Binder design against a PDZ domain-containing protein

Target sequence: MRIDDHQLHWQHNAQTLALTATAAGLLVTQASDTLVLQLRKGDTLRAADGRGIATVEELLHALRAAAGRPVQVQVARGQVPLSLTWTAQMYASLLPPLPPAPPTPPQALR

Starting binder sequence: SALEELLERYREIAKELSAEELAELFMRAVEILLEEGLSEEEAEEALYEAMLEIFSAKYGGFTSEHRREMERWYEVFAEVLREAMNQ

Computed backbone of the complex, before any changes:
Amino acid sequence: MRIDDHQLHWQHNAQTLALTATAAGLLVTQASDTLVLQLRKGDTLRAADGRGIATVEELLHALRAAAGRPVQVQVARGQVPLSLTWTAQMYASLLPPLPPAPPTPPQALR
Amino acid sequence: SALEELLERYREIAKELSAEELAELFMRAVEILLEEGLSEEEAEEALYEAMLEIFSAKYGGFTSEHRREMERWYEVFAEVLREAMNQ
């Protein structure tokens, strides 16, 4: 997985997905036929759980905030608005690890 | 520089480092910076850039969420650096 706030490139279980932030939302630039997330190349992700998304970070924040609940994702497919339901099983591998809490430094240096 | 050499070595294995190994790495970075005759501001900036380099390598890129967590690490080690410099 390669990721920043504006781009995601993700592979998992022979699935591929690429997202790029645009003014219109997150553009799907690659989507394998096997992708369980129900996205296609050319789709634009507009919102998750009613919250507008413009960056990859905002998408990930929405998925983390769902805390294992299904997430409603609003997509524009050409001129057609779609609403997709992503279960936790479908989106869990999109969530990269975060840095852990810092440990307490050695007392001799404090 | 000694700091650049340290970072070059650990950048390649960053994904394999535990939290304890990261803390040891950043303590070594603090120790190096204390010996370089830098101003407090210069040393703090160098520490921040060192952390950014290692966390970016470890996570394969860097979101604002990653940066917020990294900044908690920075606060801990920057305070160690300041206290050592200002005794």
């Amino acid at each position: 997985m390669r990721i920043d706030d504006h781009q995601l490139h993700w592979q998992h279980n022979a699935q591929t997905l690429a997202l790029t932030a645009t003014a219109a939302g997150l553009l799907v630039t690659q989507a394998s036929d096997t992708l369980v997330l129900q996205l296609r190349k050319g789709d634009t992700l507009r919102a998750a759980d009613g919250r507008g998304i413009a960056t990859v970070e905002e998408l990930l924040h929405a998925l983390r905030a769902a805390a294992g609940r299904p997430v409603q994702v609003q997509v524009a497919r050409g001129q057609v608005p779609l609403s997709l339901t992503w279960t936790a099983q479908m989106y869990a591998s999109l969530l990269p690890p975060l840095p852990p809490a810092p440990p307490t430094p050695p007392q001799a240096l404090r | 520089s000694a700091l650049e050499e340290l970072l070059e070595r650990y950048r390649e294995i960053a994904k394999e480092l535990s939290a304890e190994e990261l803390a040891e790495l950043f303590m070594r970075a603090v120790e190096i910076l204390l010996e370089e005759g830098l101003s407090e501001e210069e040393a703090e900036e160098a520490l921040y850039e060192a952390m950014l380099e290692i966390f970016s390598a470890k996570y394969g890129g860097f979101t604002s969420e990653h940066r917020r967590e990294m900044e908690r690490w920075y606060e801990v080690f920057a305070e160690v650096l300041r206290e050592a410099m200002n005794q």

All structures and outcomes here were computed by a model, and none has been tested in the laboratory.

1. The starting design served as the first reference. The replacement E69H changed a glutamate in the binder's fourth helix that lay against target Pro99. Predicted binding improved, and this mutant became the reference. The histidine kept that contact, reached target Leu98 and hydrogen-bonded to the Pro99 backbone. A ring with polar nitrogens probably suited this loop, which offered both nonpolar side chains and backbone carbonyls.

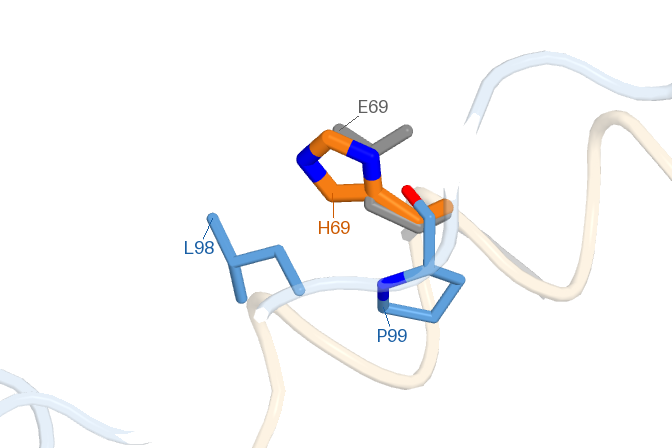
E69H beside target Leu98 and Pro99, with the old side chain gray, the new one orange and target residues blue. Dashes in these pictures mark polar contacts in a single prediction; the text counts only contacts that most of the models share.

2. E83N replaced a glutamate late in the same helix that had no lasting contact with the target. Predicted binding was essentially unchanged, and the reference stayed. The asparagine made no lasting contact either, so the charge here seemed to matter little.

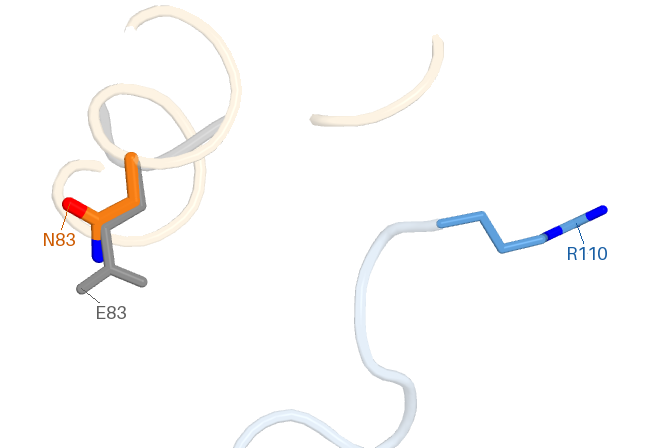
E83N with target Arg110.

3. In the binder's second helix, E24Q altered a glutamate that only grazed target Pro106. The mutant left predicted binding about the same and was not kept. The glutamine had no consistent contact, suggesting a position peripheral to the interface.

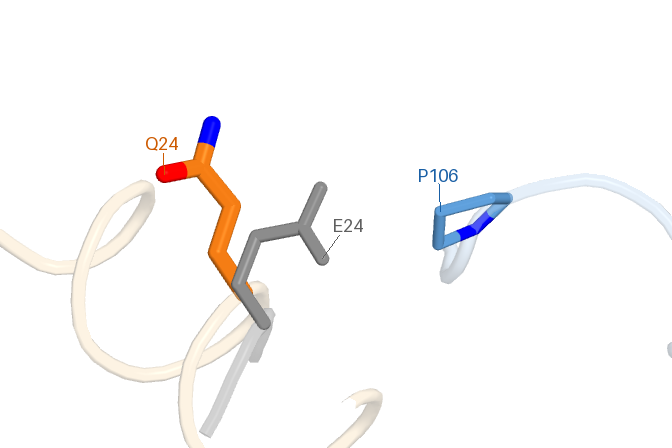
E24Q with target Pro106.

4. S64E replaced a serine in the binder's fourth helix that hydrogen-bonded to target Asp5 through both backbone and side chain. Predicted binding fell sharply, and the mutant was discarded. It could not be placed reliably on the target. A longer, negative side chain probably lost the serine's bond and was repelled by the aspartate.

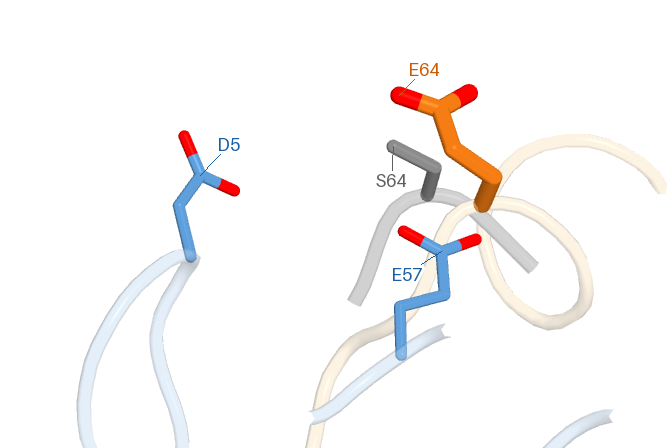
S64E with target Asp5 and Glu57.

5. F62Y added a hydroxyl to a binder loop residue whose backbone hydrogen-bonded to that of target Ile3. Predicted binding was reduced, so the phenylalanine stayed. The backbone bond survived, leaving no change in contacts to explain the loss.

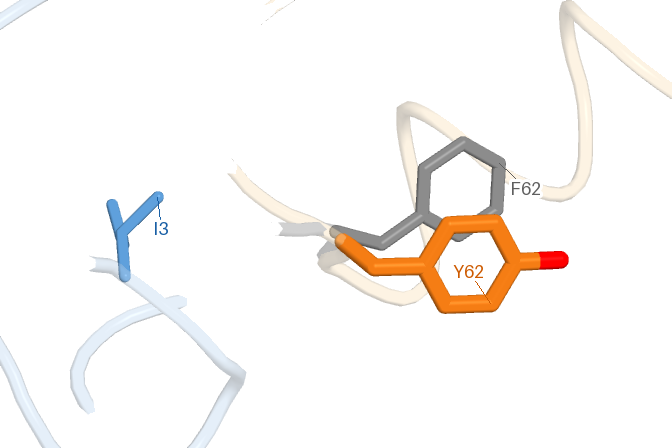
F62Y with target Ile3.

6. F62M put methionine in place of the same phenylalanine, the backbone partner of target Ile3. This improved predicted binding, and the mutant became the reference. The contact was again the same. A flexible, nonpolar side chain may have let the loop settle better than either aromatic ring did.

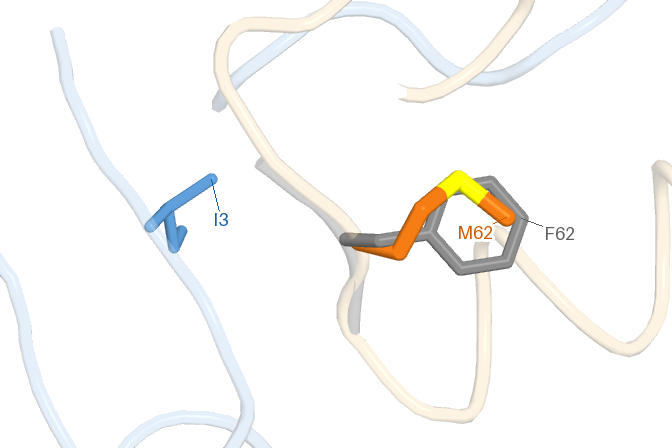
F62M with target Ile3.

7. T63Y and H69Y came together. Binder Thr63, in the loop, rested on target Ile3 and Asp4, while binder His69 touched target Leu98 and Pro99 and bonded to the latter's backbone. Predicted binding was reduced, and neither replacement was kept. Binder Tyr63 additionally reached target Asp5, Glu57, Leu60 and Pro96 and hydrogen-bonded to target Arg64, but binder Tyr69 lacked the histidine's bond. A broader contact surface was evidently no guarantee of a better prediction.

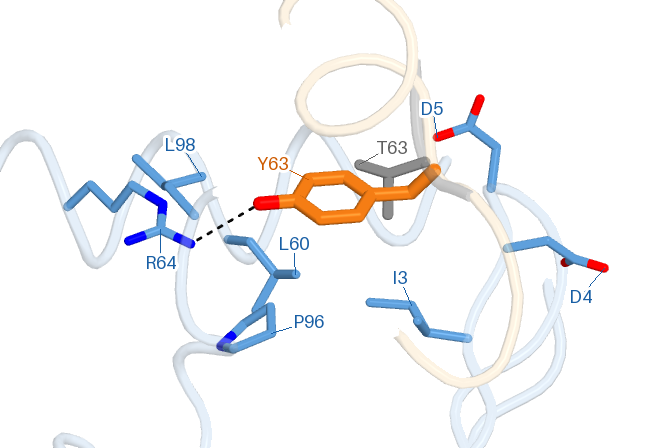
T63Y with target Ile3, Asp4, Asp5, Leu60, Arg64, Pro96 and Leu98.

8. Y59W enlarged a tyrosine in the binder's third helix that lay along target Pro97, Leu98 and Pro99. The result was a large reduction in predicted binding, and the tyrosine was retained. No dependable arrangement of the complex emerged. Tryptophan may have been too bulky for this site, and it also lacked the hydroxyl.

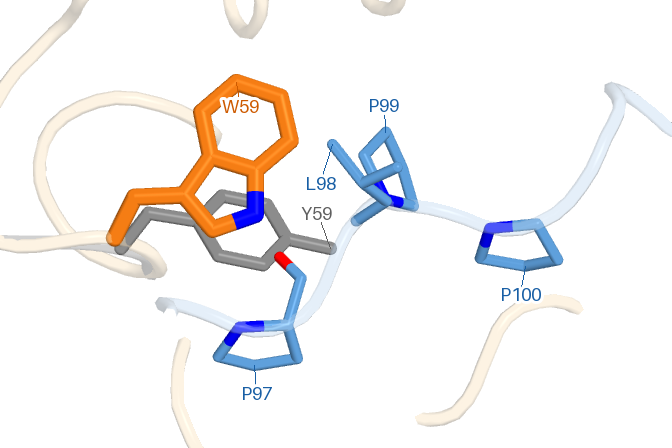
Y59W with target Pro97, Leu98, Pro99 and Pro100.

9. G61L and T63Y both altered the binder loop, where the glycine brushed target Ile3 and the threonine contacted target Ile3 and Asp4. Predicted binding was greatly reduced, and the pair was dropped. The mutant's position on the target was uncertain. Since T63Y had appeared in a milder loss, suspicion fell on removing the flexible glycine, though that replacement was not tested alone.

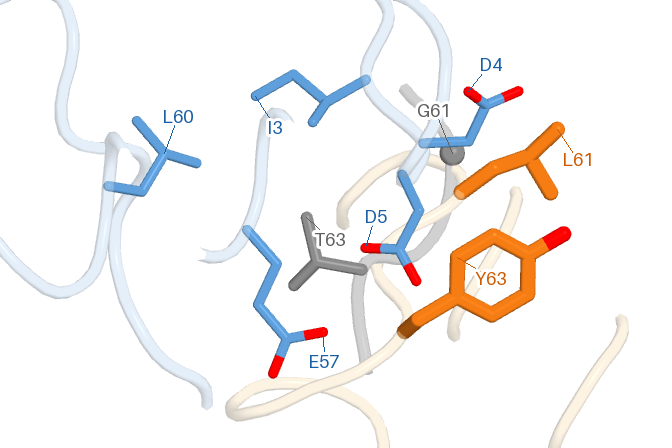
T63Y and G61L with target Ile3, Asp4, Asp5, Glu57 and Leu60.

10. A19D changed a second-helix alanine at the fringe of target Pro100 and Pro103, and V80P a fourth-helix valine against target Pro105 and Leu109. Together they reduced predicted binding severely and were set aside. Binder Pro80 no longer met target Pro105, while binder Ala23 and Trp73 lost target Pro103 and Ala101, respectively. Proline may have distorted the helix, although the new charge near nonpolar rings could also have contributed.

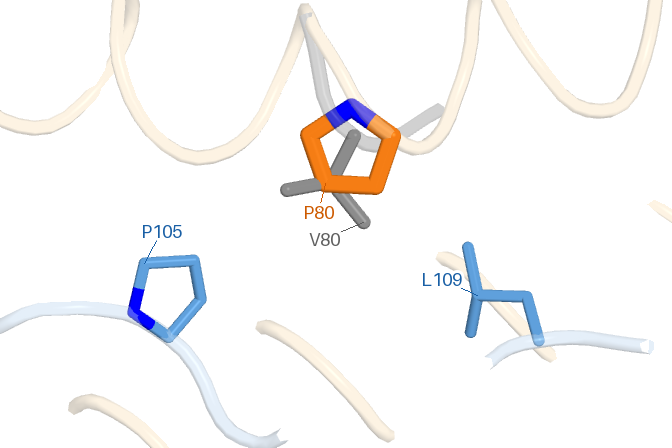
V80P with target Pro105 and Leu109.

11. T63V exchanged a hydroxyl for a methyl in the binder threonine next to target Ile3 and Asp4. Predicted binding dropped steeply, so the reference stood. The valine kept both contacts and added target Asp5, while binder His66 lost target Leu98. A purely nonpolar group may have been ill suited to the neighboring aspartates.

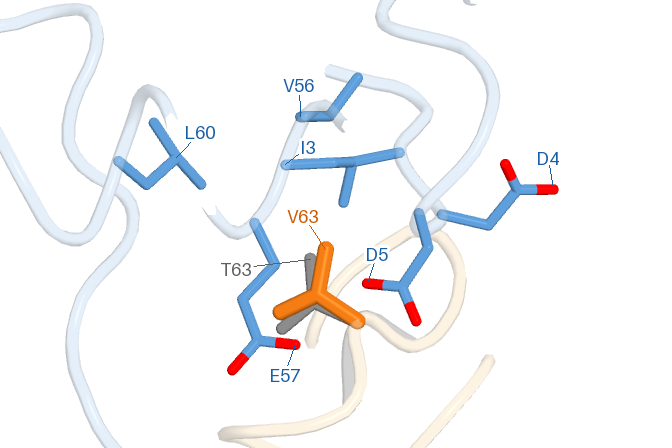
T63V with target Ile3, Asp4, Asp5, Val56, Glu57 and Leu60.

12. G61L, at the binder glycine skimming target Ile3, was paired with V76L, at a fourth-helix valine touching target Pro102 and Pro105. Predicted binding was much reduced, and both were discarded. Binder Leu61 met target Ile3 and Asp4, but the backbone bonds from binder Gly60 and Met62 to target Ile3 disappeared, suggesting a displaced loop. Binder Leu76 also lost target Pro105, so either replacement could have done harm.

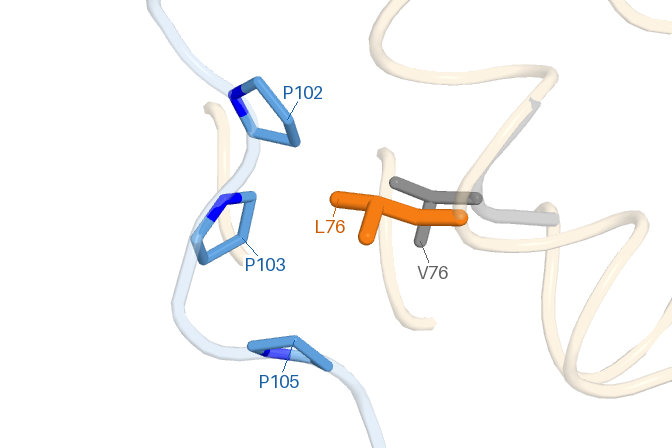
V76L with target Pro102, Pro103 and Pro105.

13. M62E introduced a charge at the binder methionine whose backbone paired with target Ile3. A large reduction in predicted binding followed, and methionine stayed. The backbone bond persisted, so the contacts gave no explanation. The order of methionine, phenylalanine, tyrosine and glutamate suggested that this position disfavored polar side chains.

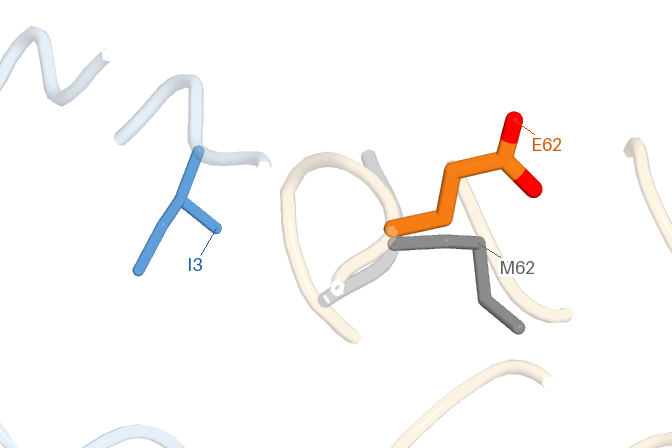
M62E with target Ile3.

14. Y59K replaced the binder tyrosine lining target Pro97 through Pro99, and R68A the fourth-helix arginine that formed a salt bridge with target Glu57. Predicted binding was heavily reduced, and the reference was retained. The mutant had no trustworthy placement. Losing the aromatic surface, the charge pair or both could have been responsible.

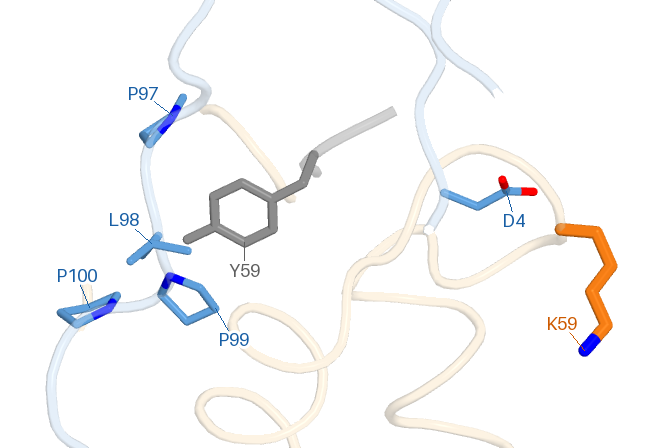
Y59K, laid onto the earlier design's pose, with target Asp4 and Pro97 through Pro100.

15. H69Y, now alone, replaced the binder histidine that touched target Leu98 and Pro99 and bonded to the Pro99 backbone. It reduced predicted binding and was not kept. Tyrosine preserved the packing but not the bond, and its larger ring may have fitted less well. This replacement might therefore have accounted for the loss in mutant 7.

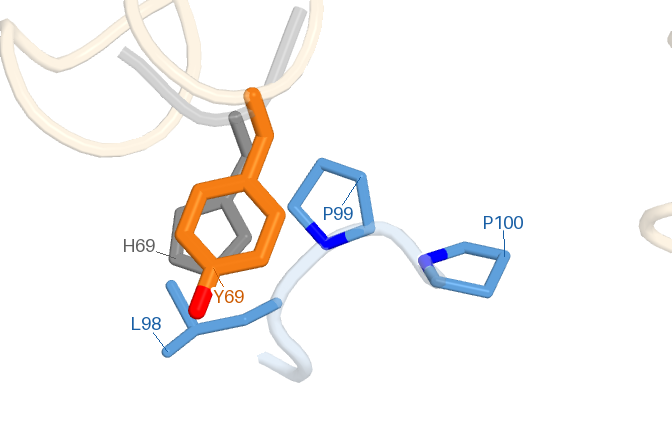
H69Y with target Leu98, Pro99 and Pro100.

16. R72K exchanged a fourth-helix arginine resting on target Pro102 for another long, positive residue. There was no appreciable change in predicted binding, and arginine remained. Lysine made the same contact, probably because either side chain could lay its hydrocarbon stem against the proline.

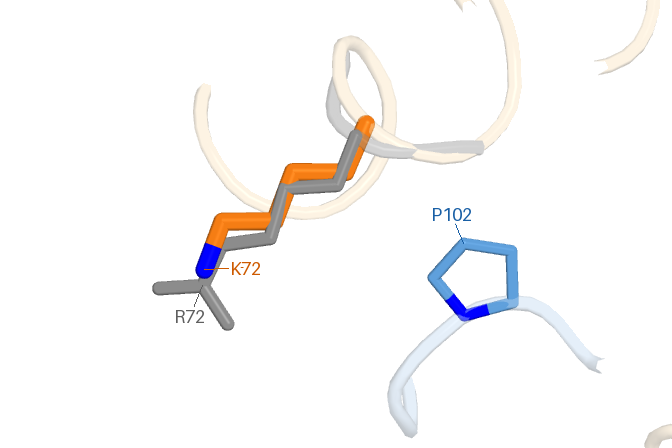
R72K with target Pro102.

17. S64I removed the binder serine bonded to target Asp5, and H69M the binder histidine on target Leu98 and Pro99. Predicted binding suffered a large reduction, and neither was carried forward. Binder Ile64 turned from target Asp5 to Glu57, while binder Met69 shifted to target Pro99, Pro100 and Ala101. Binder Tyr59 and His66 also lost target Leu98. The two replacements seemed to have jointly disturbed the alignment, with their shares unknown.

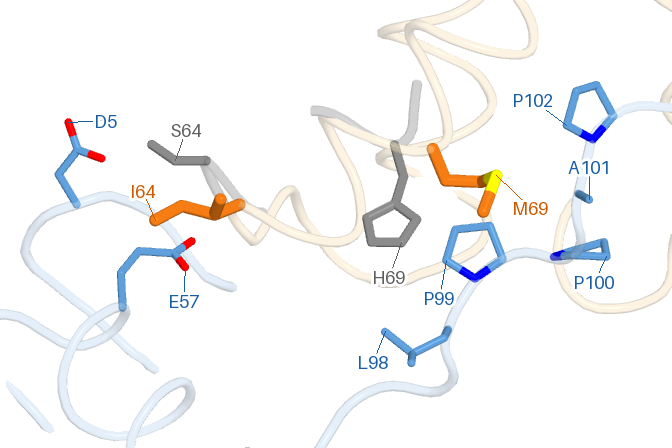
H69M and S64I with target Asp5, Glu57 and Leu98 through Pro102.

18. M27I changed a second-helix methionine touching target Pro105, Pro106 and Leu109, and F77Y a fourth-helix phenylalanine on target Pro105. Predicted binding was improved, and the double mutant became the reference. Binder Ile27 kept target Pro106 and Leu109, and binder Tyr77 kept target Pro105. Binder His69 lost its bond to the target backbone, which was thus apparently dispensable. The contacts did not explain the gain, and neither replacement could be credited alone.

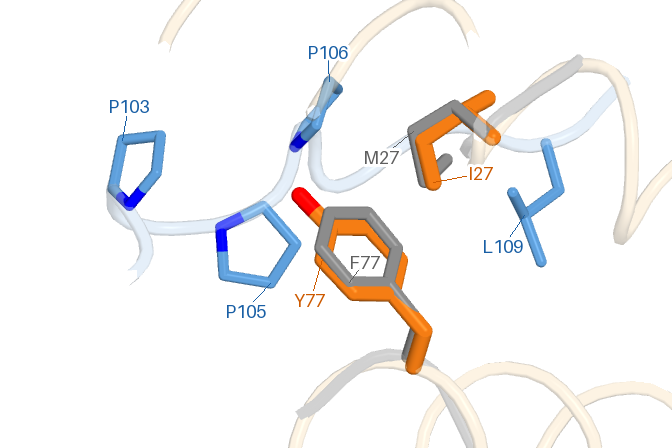
M27I and F77Y with target Pro103, Pro105, Pro106 and Leu109.

19. G61H, at the binder glycine just within reach of target Ile3, accompanied R72V, at the binder arginine on target Pro102. Predicted binding was sharply reduced, and the reference stayed. Binder Val72 kept its contact and binder His61 met target Ile3 and Asp4, but both backbone bonds to target Ile3 vanished. The resemblance to mutant 12 again suggested that the loop needed glycine, without excluding an effect of the valine.

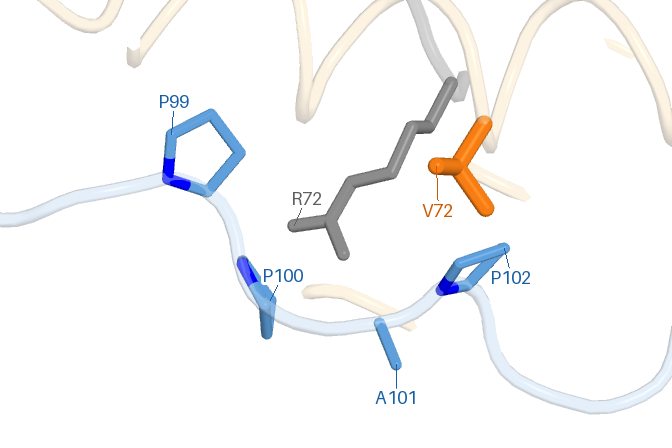
R72V with target Pro99, Pro100, Ala101 and Pro102.

The best design was mutant 18, carrying E69H, F62M, M27I and F77Y. Its modelled interface was confident, and its predicted binding was greatly improved over the start.

Final binder sequence: SALEELLERYREIAKELSAEELAELFIRAVEILLEEGLSEEEAEEALYEAMLEIFSAKYGGMTSEHRRHMERWYEVYAEVLREAMNQ

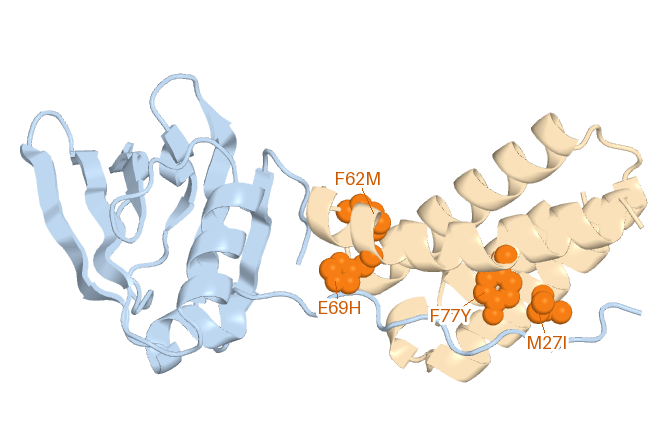
The final complex, with the target pale blue, the binder pale orange and side chains that differ from the start as orange spheres.

Along the target's proline-rich stretch from Pro96 to Leu109, the predictions favored rings and nonpolar side chains. Binder Phe55, Tyr59, His66, His69 and Trp73 covered the earlier part, with Tyr59, His66 and Trp73 also bonding to the target backbone. Binder Ala23, Ile27, Val76, Tyr77 and Val80 covered the later part, and position 72 accepted arginine or lysine.

Near the target's N-terminus, the predictions favored backbone pairing of binder Gly60 and Met62 with target Ile3, together with glycine at binder position 61, a flexible nonpolar residue at 62, threonine at 63 and a small hydrogen-bonding serine at 64 for target Asp5. Binder Glu65 and Arg68 supplied opposite charges for target Arg64 and Glu57.

The predictions disfavored larger rings at binder positions 59 and 69, negative charge at 62 or 64, and valine at 63. On the weaker evidence of paired replacements, they also argued against any side chain at 61 and proline at 80.